Target, a NIPSNAP domain-containing protein: MITCHLKYVIDPYQLPAFEAYGKLWIDLVNRMGGVHHGYFLPSEGANNIAYALFSFESLAAYEQYRTASQTDPECIAAFALAEQQRFILSYERSFLRPMLG

Starting nanobody, numbered sequentially along the chain: EVQLVESGGGLVQPGRSLTLSCAASGFTISDYFVGWYRQAPGKQRELVAAIIINFPYYADSVKGRFTISRDNAKNSIYLQMNSLRPEDTALYYCAAKQLSLRYYYWGQGTQVTVSS

Structure prediction before any mutation:
């Protein structure tokens, strides 16, 4: 099991667009062999930092998901939303070993 | 009961325009991913245009020619198709889903045929 941790620097004036994007990816990751643990949005502190966490059985499974997403029409629409609206300014992706209990 | 009912399909000449309508009942479309898909004979169904909350998406093949819109008061979605080409010939489906859930609701489809 491997957990992908995403830290997003977002445009704080486009939070509704980022939220729609996140909701789409919860469904897409779950459909494509992962387990999505949710998005964590700005609350107190920085107004433009968000996180997402999801897991796959292995890095190989993650790679298969990434490859499949390049041709999946719903994934393409989600990528286009982010590219056109530019609510994600930058991101940092890390892969972690989960310890959930 | 959730229903999507398409209308407005037909036979048109190349270069002409057509407007598709989709009336939704049993749910409120403003909170959904809503869109138009099409399927030509022998081809896979493809996404043509969608509204993701308030943000429109268009496939490259229709950008600049097609416009999707939503009328929340009528709980309806429209597809304005301009400058139609023979390759736009397909069965057009209205679709909706809640953003974080897998399940799609589909209409029955409306046929658009573009030929001389």
């Amino acid at each position: 099991m491997i957990t992908c941790h995403l830290k997003y620097v977002i445009d704080p004036y486009q939070l509704p667009a980022f939220e729609a994007y996140g909701k789409l990816w919860i469904d897409l990751v779950n459909r494509m062999g992962g387990v999505h643990h949710g998005y964590f949005l700005p609350s107190e502190g920085a107004n433009n930092i968000a996180y997402a966490l999801f897991s796959f059985e292995s890095l190989a499974a993650y790679e298969q998901y990434r490859t499949a997403s390049q041709t999946d029409p719903e994934c393409i629409a989600a990528f286009a939303l982010a590219e056109q609206q530019r609510f994600i300014l930058s991101y940092e992706r890390s892969f972690l070993r989960p310890m959930l209990g | 009961e959730v229903q999507l009912v398409e209308s407005g399909g037909g036979l048109v000449q190349p270069g002409r325009s057509l407007t598709l309508s989709c009336a939704a009942s049993g749910f409120t479309i403003s909170d959904y991913f809503v869109g138009w898909y099409r399927q030509a004979p022998g081809k896979q169904r493809e996404l043509v245009a969608a509204i993701i909350i308030n943000f429109p998406y268009y496939a490259d093949s229709v950008k600049g020619r097609f416009t999707i819109s939503r009328d929340n008061a009528k709980n309806s979605i429209y597809l304005q198709m301009n400058s139609l080409r023979p390759e736009d010939t397909a069965l057009y489906y209205c679709a909706a889903k809640q953003l974080s859930l897998r399940y799609y609701y589909w209409g029955q489809g409306t046929q658009v045929t573009v030929s001389s």

All structures and binding effects described here are predictions, not measurements.

## Step 1: Positions 33, 55 and 57

Phe33Trp in CDR1, with Phe55Met and Tyr57Arg in CDR2, was computed to be strongly unfavorable against the starting template. Phe55 had rested on target Ala17, Leu81 and Gln85, and Tyr57 on target Ala77 and Ala80. The variant could not be placed reliably. Arginine may have suited that apolar surface poorly, but no mutation could be blamed alone.

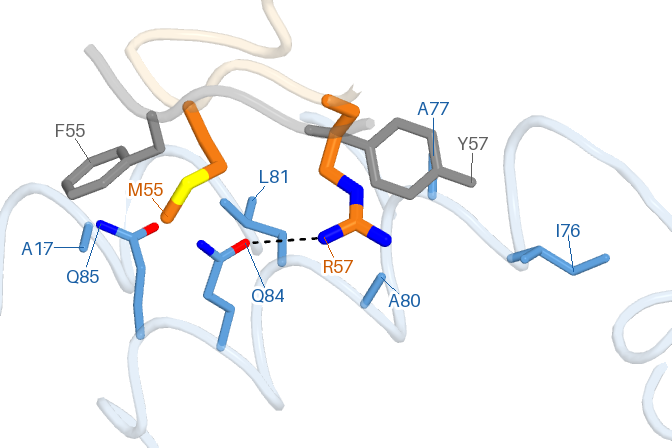
Phe55Met and Tyr57Arg near target Ala17, Ala77 and Leu81, with old side chains gray, new ones orange and target residues blue. These views use one predicted model apiece and draw its polar contacts as dashes; the description keeps to bonds found in a majority of the models.

## Step 2: Positions 52, 57 and 104

The combination of Ile52Val, Tyr57Leu and Tyr104Asp was inferior by the score. Val52 still reached target Leu24 and Leu81, and Leu57 met the latter in a shifted pose. In CDR3, Tyr104 had hydrogen-bonded to target Glu74, whereas aspartate put a negative charge beside it, a plausible source of repulsion.

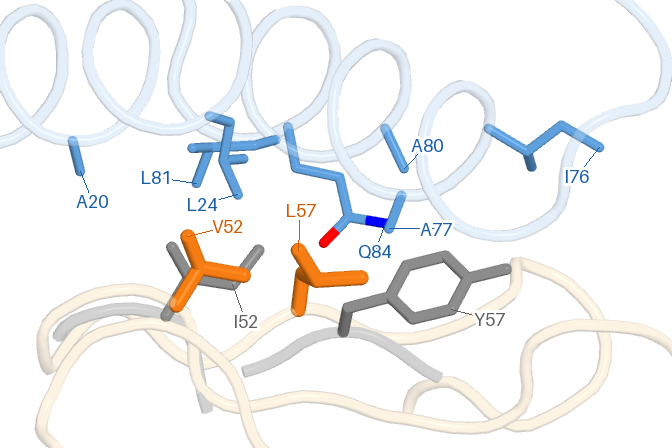
Ile52Val and Tyr57Leu near target Leu24, Ala77 and Leu81.

## Step 3: Positions 100 and 102

Ser100Lys with Arg102Ile was computed to be unfavorable. Arg102 had formed salt bridges with target Asp27 and Glu74, which isoleucine cannot make, and Ser100 had touched target Lys23. No dependable binding mode emerged, so the lost bridges were only a possible cause.

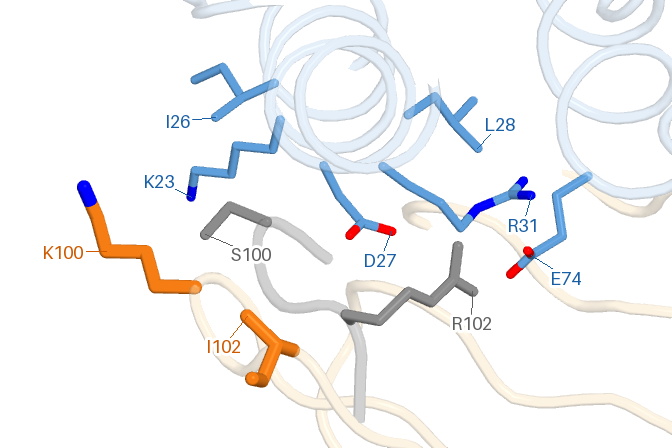
Arg102Ile and Ser100Lys, overlaid on the template's pose, near target Lys23, Asp27 and Glu74.

## Step 4: Position 33

Phe33Ser alone scored as inferior to the template, and its placement was uncertain. Phe33 had only grazed target Leu24, so its contacts did not explain the loss.

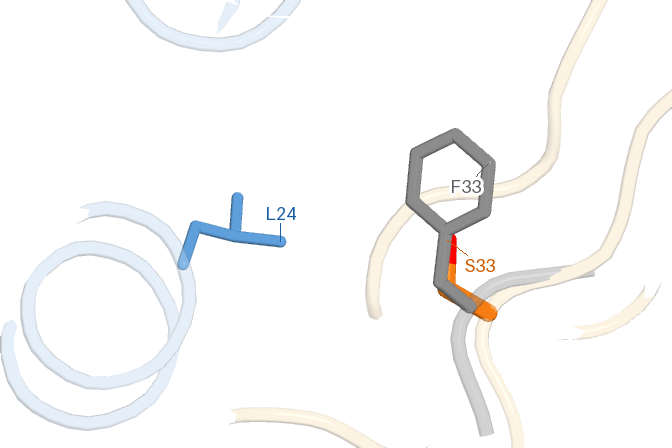
Phe33Ser beside target Leu24.

## Step 5: Positions 100 and 104

Pairing Ser100Lys with Tyr104Arg gave an unfavorable computed result. Arg104 formed a salt bridge with target Glu74 but also approached target Arg31, whose positive charge may have offset the gain. Lys100 found no steady partner, and binder Leu99 and Arg102 both lost contacts.

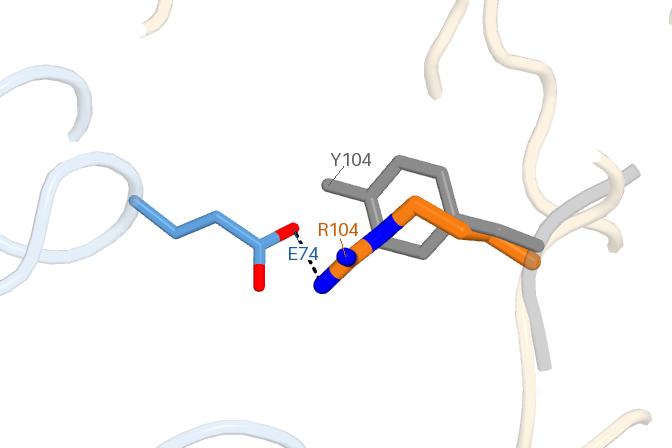
Tyr104Arg beside target Glu74.

## Step 6: Position 99

Leu99Gly was inferior by the score. This CDR3 leucine had covered target Ala20, Lys23 and Leu24. Glycine offers no side chain for such packing and may have loosened the loop, though the modelled complex was too uncertain to tell.

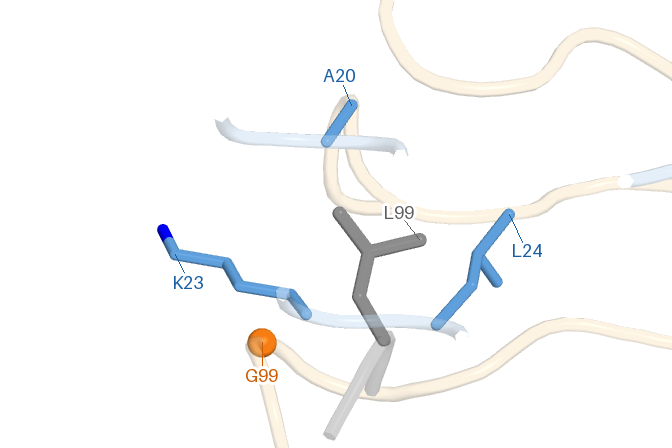
Leu99Gly, overlaid on the template's pose, near target Ala20, Lys23 and Leu24.

## Step 7: Positions 56 and 99

Together, Pro56Val and Leu99Asn were computed to be unfavorable. CDR2 position 56 hardly met the target in either form. Asn99 made no lasting contact, perhaps because a short polar amide could not replace leucine's hydrophobic packing. The binder moved, and its Arg102 lost both the salt bridge and the backbone hydrogen bond to target Asp27.

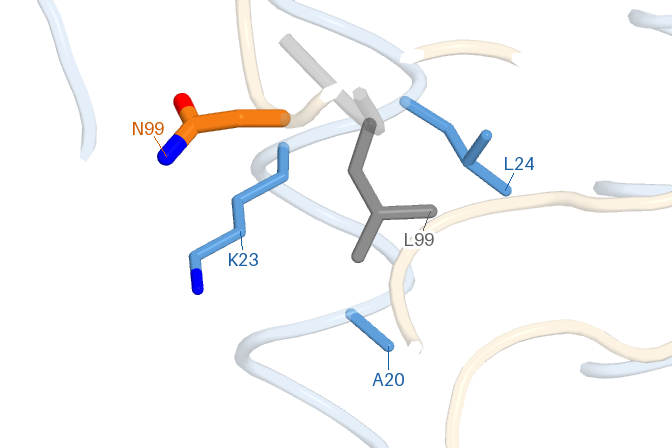
Leu99Asn near target Ala20, Lys23 and Leu24.

## Step 8: Position 55

Phe55Tyr was superior by the score and became the template. The ring lay against the same target residues, Ala17, Leu81 and Gln85. The added hydroxyl may have suited the polar edge of this patch, but no new contact accounted for the gain.

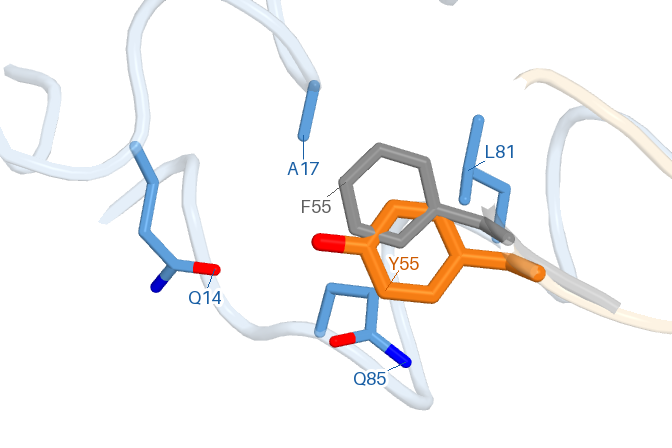
Phe55Tyr near target Gln14, Ala17, Leu81 and Gln85.

## Step 9: Position 97

On the new template, Lys97Ala was computed to be unfavorable. It removed a CDR3 salt bridge to target Asp27, and in the altered pose binder Leu99 and Ser100 came away from target Lys23. New hydrogen bonds from binder Tyr32 and Tyr55 apparently did not compensate.

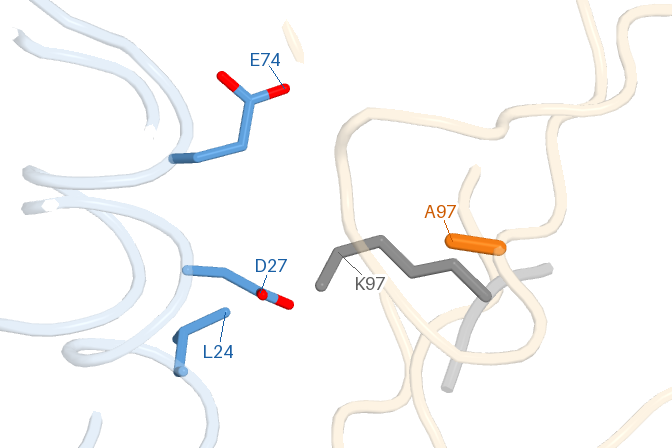
Lys97Ala near target Leu24, Asp27 and Glu74.

## Step 10: Positions 99 and 102

Leu99Gln with Arg102Leu was far inferior by the score, and no credible pose was found. The pair put a polar group where leucine had packed on target Ala20 and Leu24, and removed the charge that had engaged target Asp27 and Glu74. Either could have mattered.

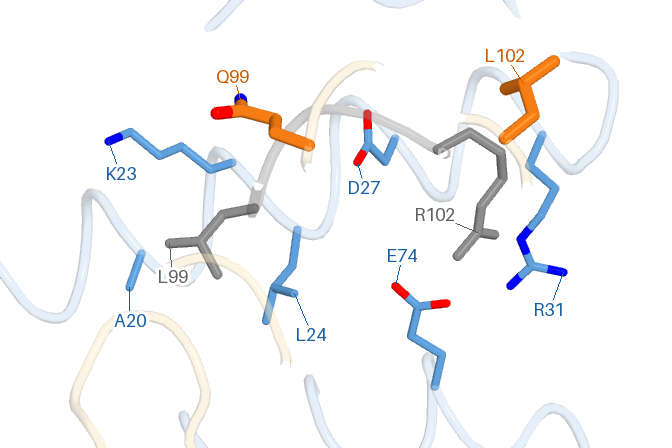
Leu99Gln and Arg102Leu near target Leu24, Asp27 and Glu74.

## Step 11: Positions 55 and 97

The computed effect of Tyr55Leu plus Lys97Tyr was strongly unfavorable. The variant lacked both the aromatic ring against target Ala17 and Leu81 and the lysine paired with target Asp27. Its orientation was unresolved, possibly because CDR2 and CDR3 each lost an anchor.

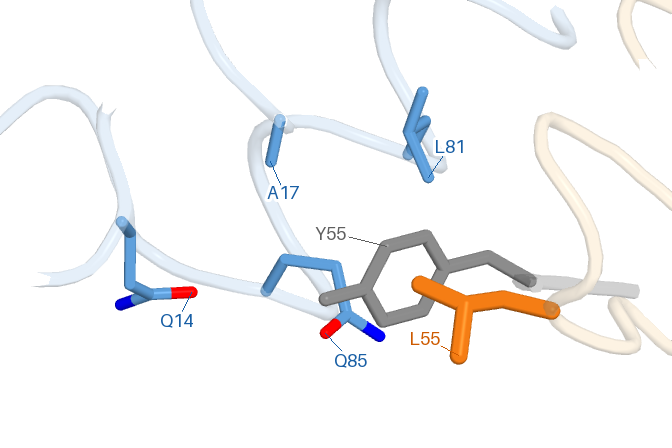
Tyr55Leu near target Ala17, Leu81 and Gln85.

## Step 12: Positions 52, 53 and 102

Ile52Glu, Ile53Phe and Arg102Tyr together scored as far inferior. Ile52 had sat against target Leu24 and Ala77, where burying a carboxylate would probably be costly, while Ile53 had only brushed target Ala20. Tyrosine could not reproduce the salt bridges of Arg102 either. There was no trustworthy pose in which to examine these ideas.

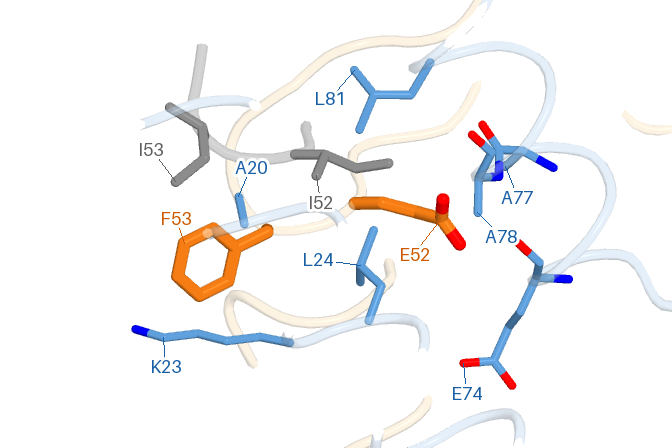
Ile52Glu and Ile53Phe near target Ala20, Leu24 and Ala77.

## Step 13: Positions 32, 57 and 104

Tyr32Arg, Tyr57Leu and Tyr104Ala were jointly computed to be favorable, and all three entered the template. Leu57 lay on target Ala80 and Leu81, where tyrosine had covered Ile76, Ala77 and Ala80. Arg32 made only glancing contact, and Ala104 gave up the hydrogen bond to target Glu74.

The binder resettled, bringing its Phe33 onto target Pro73, Glu74 and Ala77 while its Leu99 left target Ala20 and Lys23. The smaller side chains at 57 and 104 may have allowed this. Tyr57Leu had also been part of the inferior variant in step 2, so it could not be credited alone.

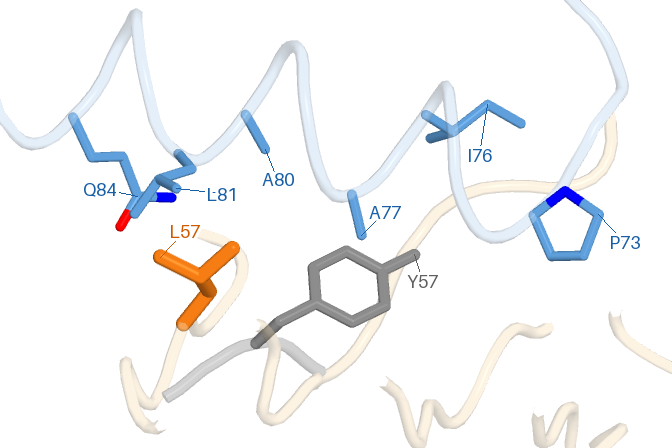
Tyr57Leu near target Ala77, Ala80 and Leu81.

## Step 14: Positions 55, 57 and 103

Two reversions, Tyr55Phe and Leu57Tyr, combined with Tyr103Asp were inferior by the score. Both restored rings still packed against the target. Tyr103 had leaned on target Arg31 and hydrogen-bonded to its backbone, whereas aspartate scarcely reached it despite the complementary charge. That loss may have contributed, as may the reduced packing of binder Ile52.

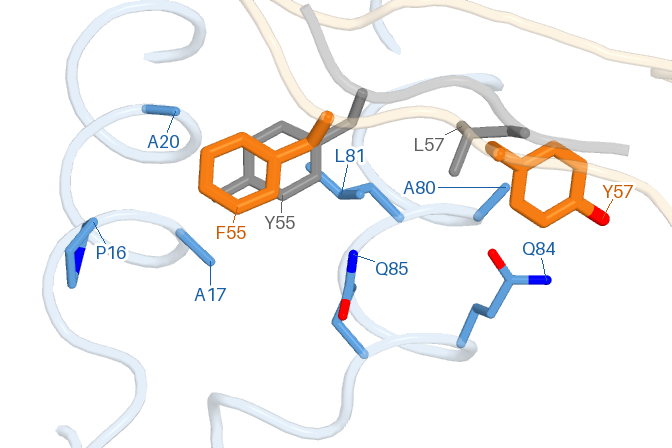
Tyr55Phe and Leu57Tyr near target Ala17, Ala80, Leu81 and Gln84.

## Step 15: Positions 32 and 100

Arg32Met with Ser100Lys was computed to be favorable, and both were carried forward. Met32 settled against target Leu24, which arginine had only skimmed, and framework Leu47 gained contact with target Ile76 and Ala77. Position 100 had no steady partner before or after, so methionine's hydrophobic packing was the likelier cause, although it was not tested alone.

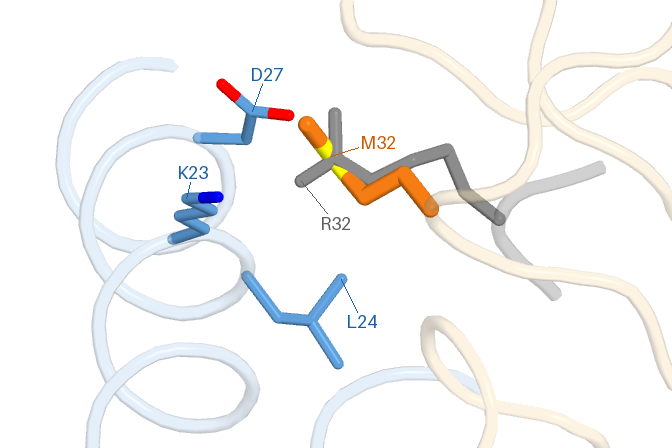
Arg32Met near target Lys23, Leu24 and Asp27.

## Step 16: Positions 55, 57 and 102

Tyr55Phe, Leu57Tyr and Arg102Pro were together about neutral by the score, and the template was kept. Phe55 lost the hydrogen bond that Tyr55 by then made to the backbone of target Ala17, while Tyr57 spread over target Ala80, Leu81 and Gln84. Arg102 had retained only packing on target Asp27; proline instead lay against target Arg31 and made a backbone hydrogen bond to it. Gains and losses may have cancelled.

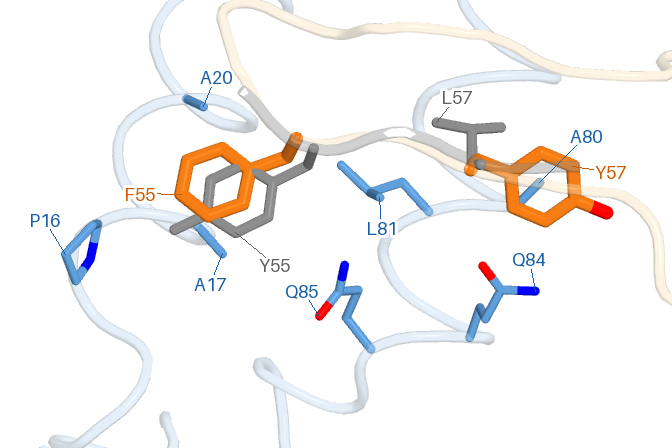
Tyr55Phe and Leu57Tyr near target Pro16, Ala17, Leu81 and Gln84.

## The final design

The best design was the template from step 15, carrying Tyr32Met, Phe55Tyr, Tyr57Leu, Ser100Lys and Tyr104Ala. It was far superior to the start by the score, and its interface was predicted with confidence.

Final sequence: EVQLVESGGGLVQPGRSLTLSCAASGFTISDMFVGWYRQAPGKQRELVAAIIINYPLYADSVKGRFTISRDNAKNSIYLQMNSLRPEDTALYYCAAKQLKLRYAYWGQGTQVTVSS

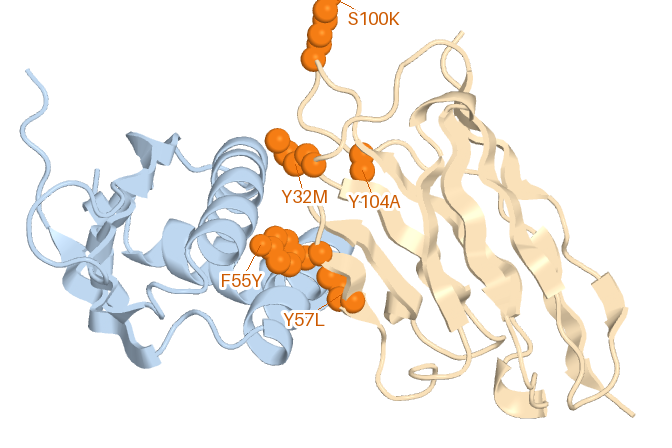
The final complex, with the target pale blue, the binder pale orange and side chains that differ from the start as orange spheres.

## What this target wants

The predictions favored hydrophobic cover of the target's helical face around Ala20, Leu24, Ala77 and Leu81. Binder Ile52 touched all four, flanked by Met32 and Leu57, though tyrosine also appeared workable at 57. Position 55 did best with an aromatic ring, and tyrosine over phenylalanine was the only gain isolated to one mutation. Phe33 and framework Tyr37, Leu47 and Trp106 extended the interface over target Pro73, Glu74, Ile76 and Ala77.

In CDR3, the predictions favored lysine at 97, paired with target Asp27 or, finally, Glu74, and appeared to prefer tyrosine at 103 against target Arg31. Leu99 and Arg102 seemed important in the starting pose but made fewer contacts later.

They disfavored stripping the side chains from binder positions 33, 97 or 99. Variants with a charge at 52, 57, 103 or 104 also scored as inferior, though always alongside other mutations.